# Designing a minibinder against flagellar FliJ

The target is the flagellar FliJ protein from Methylophaga.

Target sequence: MSRSRKLDPVIEMARKATESELQKLGQQNALLQQEQFQLDDLLQYRAEYLSRFRQADPMVMTAKKALDLRSFLAKLDQAILSQESQVKSANEKVERQQKMWLQARNKEQAIDALMARYEATELKKQLKREQAEADEHTNGVWLRNRNK

Starting binder: MLEELDKLYEIAANPKSTVSELRAAFERLIEIADAYGIDHFNLKYQVRFYFLLSKGRPLTEEQKEDLREVLMVNVEAVKEEVEEQEAQ

This is the structural model for those sequences.
């Protein structure tokens, strides 16, 4: 059994590992985009809320409504801070997953190169064997014709 | 209309109501407020905040309780205004 055939399960595992890490990277990128979109939505929501609040001049300035608005703004700002943390965490996960994908791809490429060398060596051995058989055949035919 | 508002209050007050059921109650409350010309700006912003949060991840039990409370308070406010307009 050739060395390249003994490596077939190894390269197959390496290719599957690279594909798996790429799929995880795609998933992490999608999650990062979702977190960024959520943050943008919260920021836009905050801007619209404050704009409406500034425009509502004599509108409903009871103490109860003013307290409710301030309490809600605090909850909104807290949610924005939490979402900023989620975006940062998601970005860190993307960066880590990128490194893992690169490691898997680099390992796969190293194994590909090894297999290519073994296949080239095997081909070289086959060609030497075929040349020797051709030379023996030619010598045999040539020698038979001389003896005959 | 007042009977329907009582039903919305019961949905909002029920701890077992799903977020989907609370959304349906909110949308119906807005329809009623619109029909009576009641300003629902704060209601829309206060409630939409929780639905915006739920797009990213499921609401915590505390957040669901806050949503229910906001809805209950606003159903009562709309009901009071409806009662005043129908008494005319």
């Amino acid at each position: 059994m050739s060395r390249s055939r003994k490596l077939d399960p190894v390269i197959e595992m390496a290719r599957k590992a690279t594909e798996s890490e790429l799929q995880k990277l795609g998933q992490q990128n999608a999650l990062l985009q979702q977190e960024q979109f959520q943050l943008d939505d919260l920021l836009q929501y905050r801007a619209e809320y404050l704009s409406r609040f500034r425009q509502a001049d004599p509108m409903v300035m009871t103490a109860k409504k003013a307290l409710d608005l301030r309490s809600f703004l605090a909850k909104l700002d807290q949610a924005i801070l939490s979402q900023e943390s989620q975006v940062k965490s998601a970005n860190e996960k993307v960066e880590r997953q990128q490194k893992m994908w690169l490691q898997a791809r680099n390992k796969e490429q190293a194994i590909d190169a090894l297999m290519a060398r073994y296949e080239a060596t095997e081909l070289k051995k086959q060609l030497k064997r075929e040349q020797a058989e051709a030379d023996e055949h030619t010598n045999g035919v040539w020698l038979r014709n001389r003896n005959k | 209309m007042l009977e329907e508002l009582d039903k919305l209050y019961e949905i909002a007050a029920n701890p077992k109501s799903t977020v989907s059921e609370l959304r349906a109650a909110f949308e119906r409350l807005i329809e009623i407020a619109d029909a009576y010309g009641i300003d629902h700006f704060n209601l829309k912003y206060q409630v939409r905040f929780y639905f915006l949060l739920s797009k990213g991840r499921p609401l915590t039990e505390e957040q669901k309780e806050d949503l229910r409370e906001v809805l209950m308070v606003n159903v009562e406010a709309v009901k009071e205004e409806v009662e005043e307009q129908e008494a005319q």

All structures and effects on binding here are computational predictions, not measurements.

## 1. Arg48 to Gly

In silico, swapping binder Arg48 to Gly should greatly raise affinity. The arginine, on helix 3, has no stable contact, and the glycine only grazes target Tyr45. Nearby, binder Phe41 gains packing against target Tyr49 and binder Phe49 gains a backbone hydrogen bond with target Tyr45, although binder Asp66 loses its salt bridge to target Lys75. Removing the long side chain may let the helix settle better. This variant becomes the incumbent, the design on which further swaps are made.

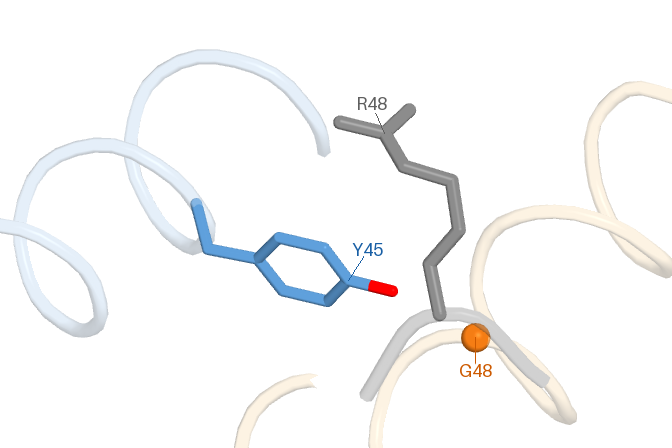
Arg48 to Gly beside target Tyr45, with the old side chain in gray, the new in orange and the target in blue. Only one of the repeated predictions is pictured each time, with dashes for its possible hydrogen bonds; the text goes by what most predictions agree on, which may be fewer bonds.

## 2. Arg57 to Asn

In terms of predicted binding, Arg57 to Asn makes the binder inferior to the incumbent. This loop arginine forms a salt bridge with target Glu35, hydrogen bonds to target Gln83 and rests against target Gln86. Asparagine only brushes Gln86, probably because it lacks the reach and the charge. Arg57 stays.

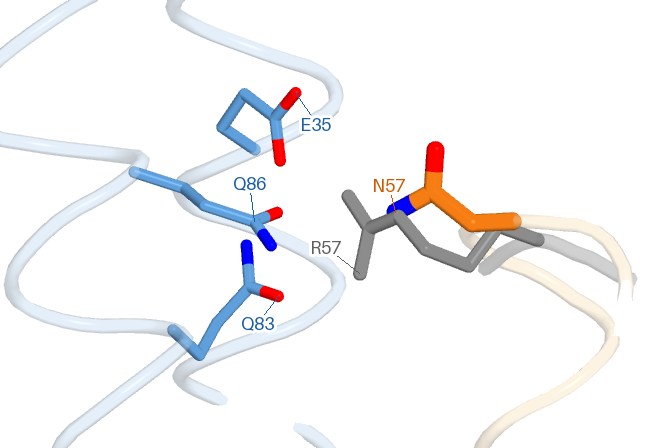
Arg57 to Asn, with target Glu35, Gln83 and Gln86.

## 3. Gly56 to Ala

With Gly56 to Ala in place, predicted binding rises. At the end of helix 3, a faint contact with target Gln38 becomes proper packing. The added methyl group plausibly fills a small gap, and alanine also favors a helix more than glycine does. The swap is carried forward.

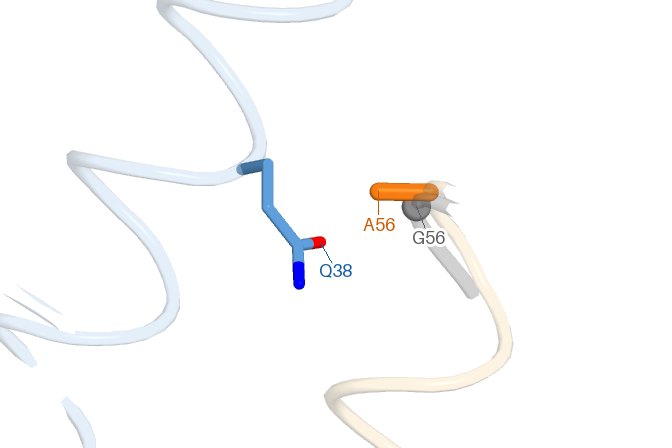
Gly56 to Ala beside target Gln38.

## 4. Phe41 to Val, Asn42 to Leu, Leu53 to Tyr

Benchmarked against the incumbent, the variant with Phe41 to Val, Asn42 to Leu and Leu53 to Tyr ranks far lower for predicted binding. All three sit on helix 3. Phenylalanine covers target Tyr49, Arg52 and Phe53, while valine reaches only Arg52. The new Leu42 trades a hydrogen bond to target Tyr49 for packing against it and target Leu69. Tyr53 turns light contacts into a backbone hydrogen bond with target Gln38 and packing against target Ala79. No single swap can be blamed, and none is kept.

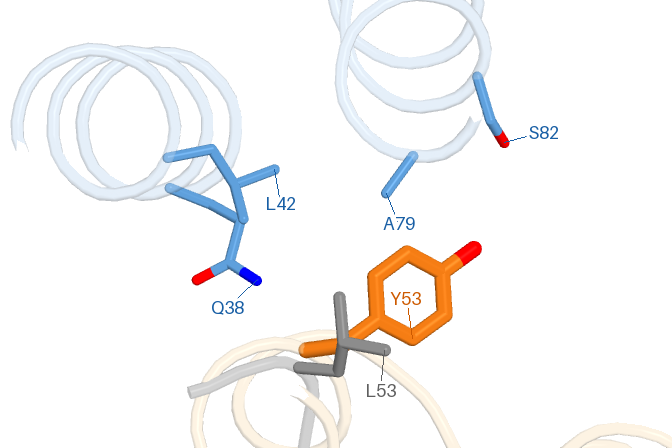
Leu53 to Tyr, with target Gln38, Leu42, Ala79 and Ser82.

## 5. Lys7 to Glu, Gln46 to Phe, Leu67 to Ala

In silico, combining Lys7 to Glu, Gln46 to Phe and Leu67 to Ala should leave affinity about the same. Binder positions 7 and 67, on helices 1 and 4, make no lasting contact before or after. On helix 3, Phe46 keeps glutamine's packing against target Phe72 and adds target Asp68, while binder Tyr45 lets go of target Glu48. Gain and loss may cancel. The incumbent stands.

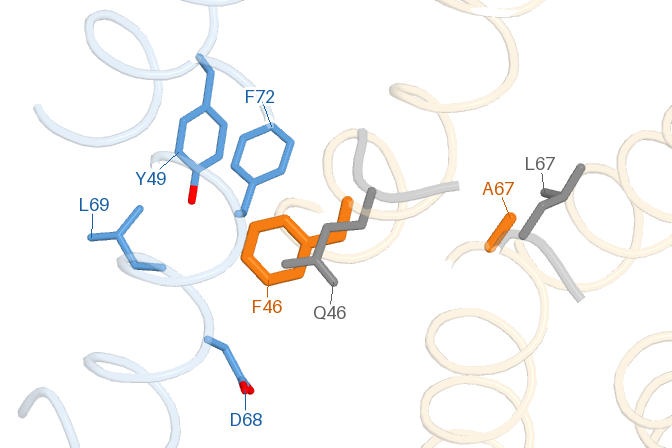
Gln46 to Phe and Leu67 to Ala, with target Tyr49, Asp68, Leu69 and Phe72.

## 6. Asn42 to Ala

For binding the target, Asn42 to Ala is expected to put the binder on par with the incumbent. Alanine gives up the hydrogen bond from helix 3 to target Tyr49 and replaces it with nothing, which suggests that this bond contributes little. Asn42 is retained.

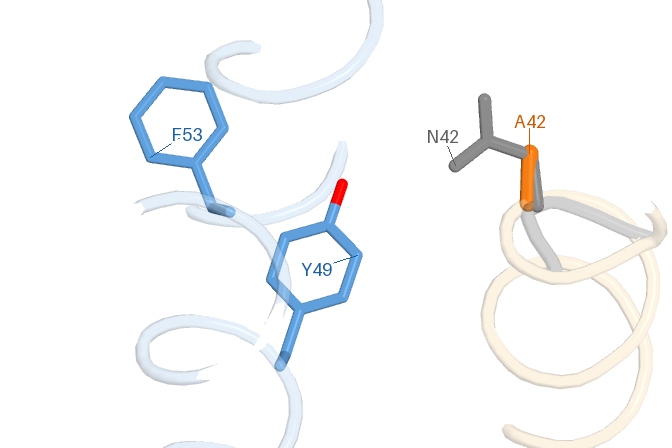
Asn42 to Ala near target Tyr49 and Phe53.

## 7. Arg57 to Pro

With Arg57 to Pro in place, modelled binding falls sharply. The loop's contacts with target Glu35, Gln83 and Gln86 all vanish, and neighboring binder Ala56 comes away from target Gln38. Proline restricts the backbone, so it may disturb the end of the helix as well as remove the charge. The swap is dropped.

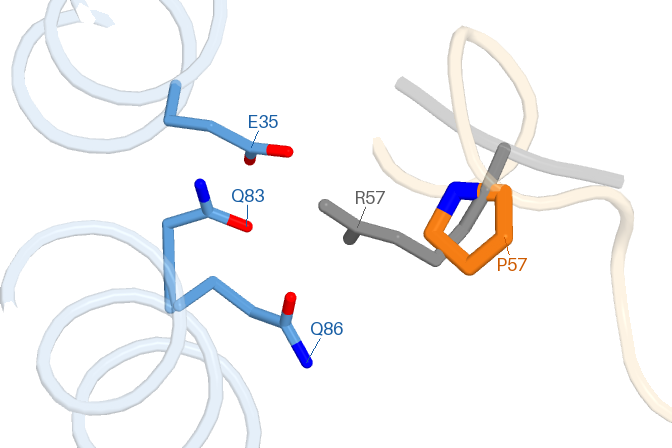
Arg57 to Pro, with target Glu35, Gln83 and Gln86.

## 8. Arg57 to Tyr

Compared with the incumbent, the Arg57 to Tyr variant ranks lower for computed binding. Tyrosine hydrogen bonds to target Glu35 and Gln86, but the salt bridge and the bond to target Gln83 are gone. Neutral hydrogen bonds seem an incomplete substitute for the charge pair, and arginine stays.

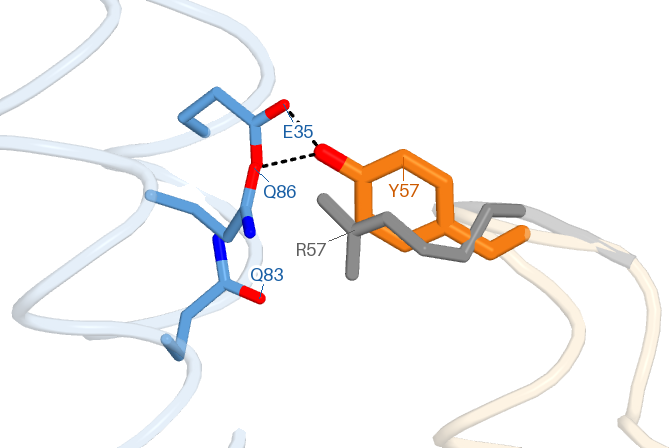
Arg57 to Tyr, with target Glu35, Gln83 and Gln86.

## 9. Asp39 to Tyr, Leu53 to Gln, Arg57 to Pro

In silico, Asp39 to Tyr, Leu53 to Gln and Arg57 to Pro together should greatly lower affinity. The variant cannot be placed reliably on the target, so its contacts are unknown. It gives up two loop salt bridges, from Asp39 to target Arg52 and from Arg57 to target Glu35, plus a lightly engaged leucine. The proline alone is very costly in variant 7 and could account for much of this. Nothing is carried forward.

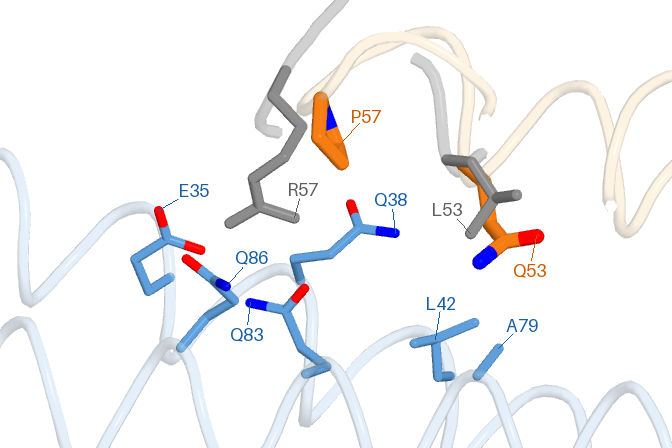
Leu53 to Gln and Arg57 to Pro, with target Glu35, Gln38, Leu42, Ala79, Gln83 and Gln86.

## 10. Phe41 to Ile, Gln46 to Tyr, Glu81 to Asp

In terms of predicted binding, Phe41 to Ile, Gln46 to Tyr and Glu81 to Asp leave the binder roughly level with the incumbent. Ile41 holds target Tyr49 and Arg52 but loses Phe53. Tyr46 keeps target Phe72 and adds packing against target Asp68 and Tyr49, with a hydrogen bond to the latter. Position 81, on helix 4, stays out of contact. Binder Lys44 also comes near the like-charged target Arg52. These changes may offset one another, and the incumbent remains.

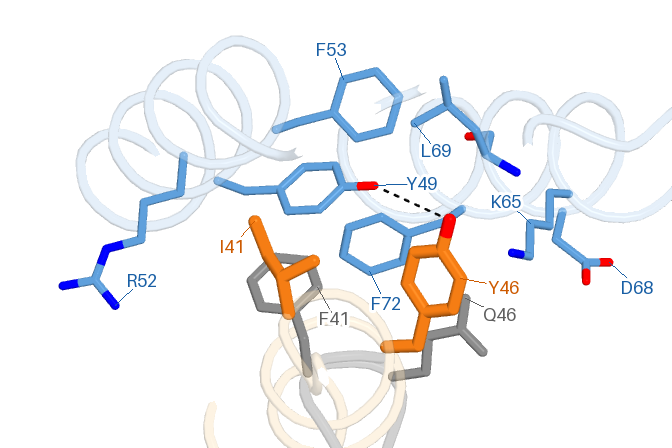
Gln46 to Tyr and Phe41 to Ile, with target residues including Tyr49, Arg52, Phe53, Asp68 and Phe72.

## 11. Phe41 to Trp

With Phe41 to Trp in place, predicted binding stays about level. The larger ring keeps target Tyr49, Arg52 and Phe53 and extends to Ala56 in a target loop. Either aromatic residue apparently covers this patch adequately. The incumbent is unchanged.

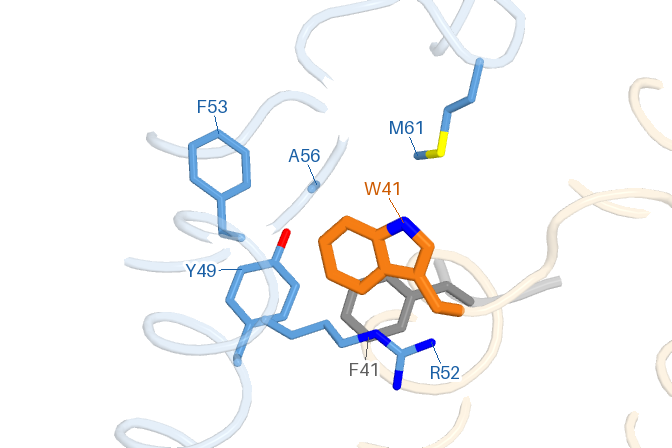
Phe41 to Trp, with target Tyr49, Arg52, Phe53, Ala56 and Met61.

## 12. Lys16 to Asn, Phe41 to Trp, Val75 to Ile

Benchmarked against the incumbent, the variant with Lys16 to Asn, Phe41 to Trp and Val75 to Ile ranks higher for predicted binding. Trp41 has the same partners as phenylalanine, and neither loop position 16 nor helix 4 position 75 engages the target. Binder Asn42 gains packing against target Tyr49, while binder Tyr45 loses target Glu48. The contacts do not clearly explain the gain. Since tryptophan alone is neutral, the other swaps or the combination presumably matter. All three enter the incumbent.

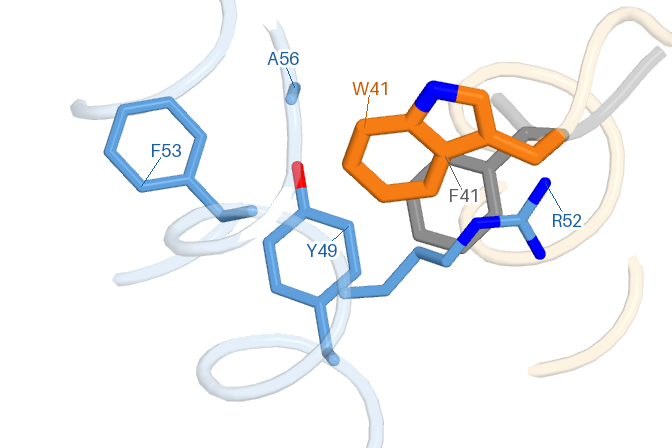
Phe41 to Trp, with target Tyr49, Arg52, Phe53 and Ala56.

## 13. Phe49 to Asn

In silico, Phe49 to Asn should lower affinity substantially. From helix 3, the ring nestles among target Tyr45, Phe72, Lys75, Leu76 and Ala79. Asparagine keeps only the first two, and binder Asp39 loses its salt bridge. A small polar amide probably leaves this largely hydrophobic surface poorly filled. Phe49 stays.

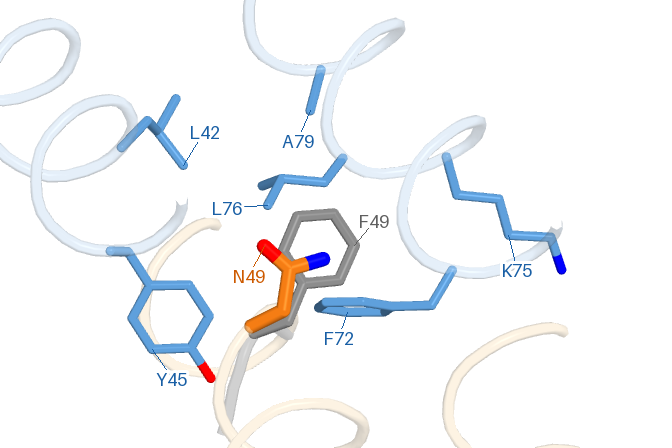
Phe49 to Asn, with target Leu42, Tyr45, Phe72, Lys75, Leu76 and Ala79.

## 14. Asp39 to Trp

For binding the target, Asp39 to Trp is expected to make the binder inferior to the incumbent. The loop's salt bridge to target Arg52 gives way to a glancing contact with target Ala56. Bulk seems unable to replace a complementary charge here, and the swap is discarded.

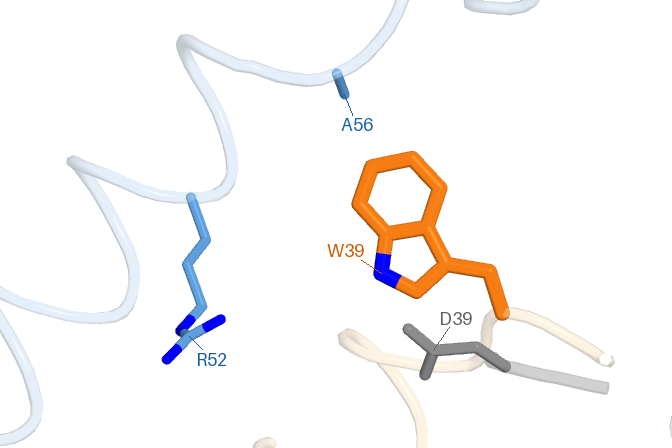
Asp39 to Trp near target Arg52 and Ala56.

## 15. Tyr45 to Arg

With the binder's Tyr45 to Arg swap in place, computed binding falls. Arginine keeps this helix 3 position's contacts with target Tyr45 and Tyr49 and even adds a salt bridge to target Glu48. Only the packing of binder Asn42 against target Tyr49 is lost, so the contacts explain little. A rigid ring may fit the two target tyrosines better than a flexible chain does. The tyrosine is retained.

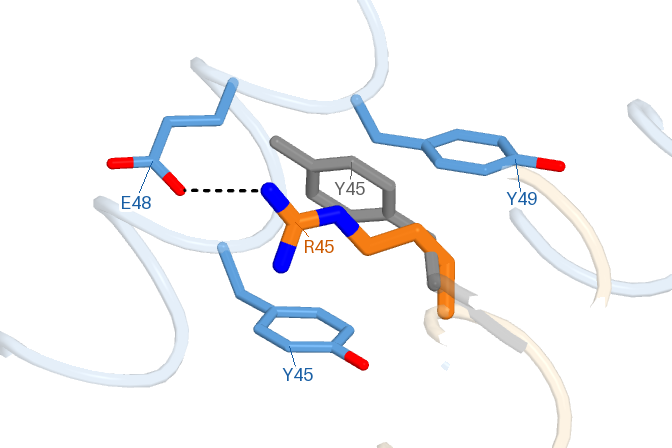
Binder Tyr45 to Arg, with target Tyr45, Glu48 and Tyr49.

## 16. Gln46 to Tyr

Set against the incumbent, the Gln46 to Tyr variant ranks lower for predicted binding. Tyrosine keeps target Phe72 and gains a hydrogen bond and packing with target Tyr49. Binder Asn42 loses both of those contacts, and binder Asp39 loses its salt bridge. The same swap is part of the neutral variant 10, so its cost may depend on its neighbors, such as Trp41 in place of isoleucine. Gln46 stays.

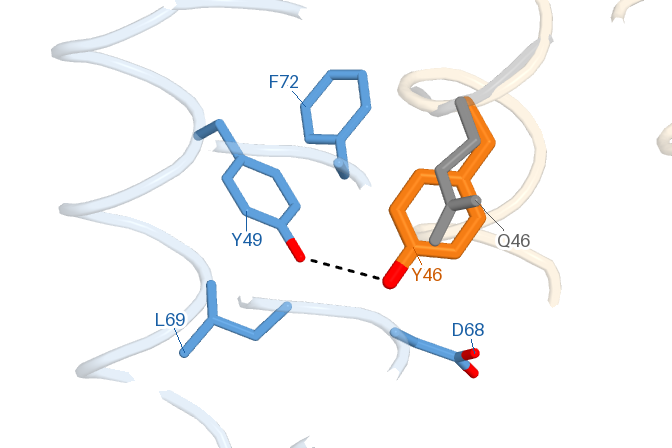
Gln46 to Tyr, with target Tyr49, Asp68, Leu69 and Phe72.

## 17. Arg57 to Lys

In silico, Arg57 to Lys should lower affinity. Lysine preserves the positive charge, yet it loses target Glu35 and Gln83 and merely skims Gln86. The site appears to need the reach and multiple hydrogen bond donors of arginine's guanidinium group. The incumbent holds.

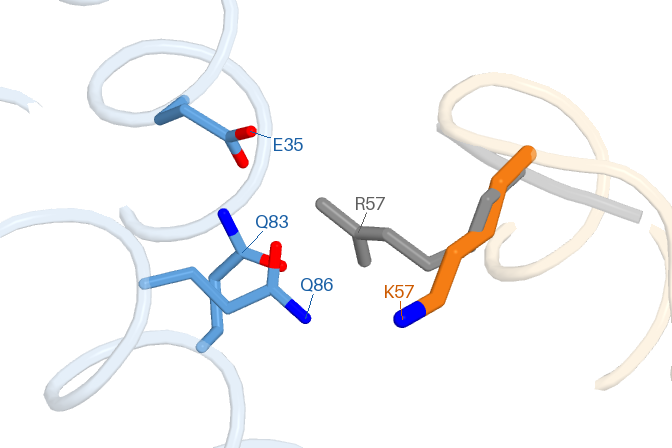
Arg57 to Lys, with target Glu35, Gln83 and Gln86.

## 18. Leu52 to Gln

In terms of modelled binding, Leu52 to Gln leaves the binder inferior to the incumbent. Leucine, on helix 3, lies against target Asp41, Leu42 and Tyr45 and has a backbone hydrogen bond with target Gln38. Glutamine offers only a hydrogen bond to Asp41, which in turn loses its salt bridge with binder Lys55. The polar contact probably cannot repay those losses, and Leu52 is kept.

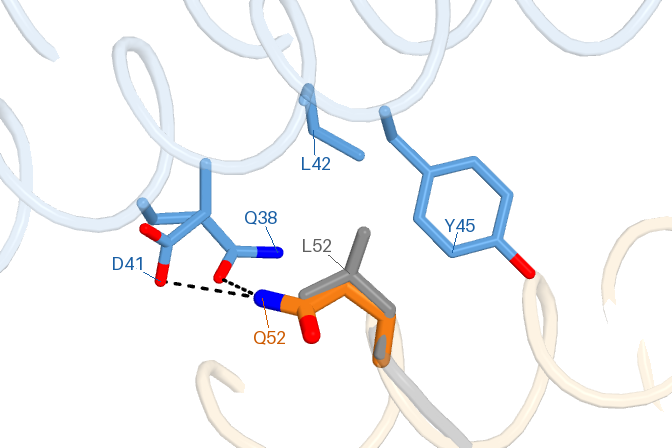
Leu52 to Gln, with target Gln38, Asp41, Leu42 and Tyr45.

## The resulting design

The best design is variant 12, which carries Lys16 to Asn, Phe41 to Trp, Arg48 to Gly, Gly56 to Ala and Val75 to Ile. It ranks far above the start for predicted binding, and its interface is modelled with confidence.

Final sequence: MLEELDKLYEIAANPNSTVSELRAAFERLIEIADAYGIDHWNLKYQVGFYFLLSKARPLTEEQKEDLREVLMVNIEAVKEEVEEQEAQ

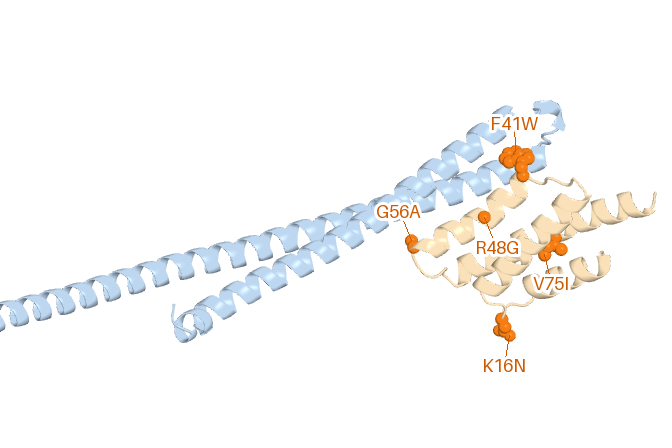
The whole complex, with the target in pale blue, the binder in pale orange and side chains that differ from the start as orange spheres.

## What FliJ wants from a binder

The predictions favor an aromatic and nonpolar face on binder helix 3. Phe49 covers the surface around target Phe72 and Leu76, Tyr45 meets target Tyr45 and Tyr49, and Leu52 lies against target Leu42. Phenylalanine or tryptophan suits binder position 41. Small residues are favored alongside this face, with glycine over arginine at 48 and alanine over glycine at 56.

They also favor complementary charges in the flanking loops: Asp39 for target Arg52, and specifically arginine at 57 for target Glu35 and Gln83. Binder Lys55 and Asp66 pair with target Asp41 and Lys75 in the final model, though neither is tested by a swap.

The predictions argue most strongly against proline at binder position 57 and a small polar residue at 49. They also disfavor exchanging Asp39 for bulk, and replacing Tyr45, Gln46 or Leu52 for the sake of an extra polar contact, since a new hydrogen bond or salt bridge can come with weaker predicted binding overall.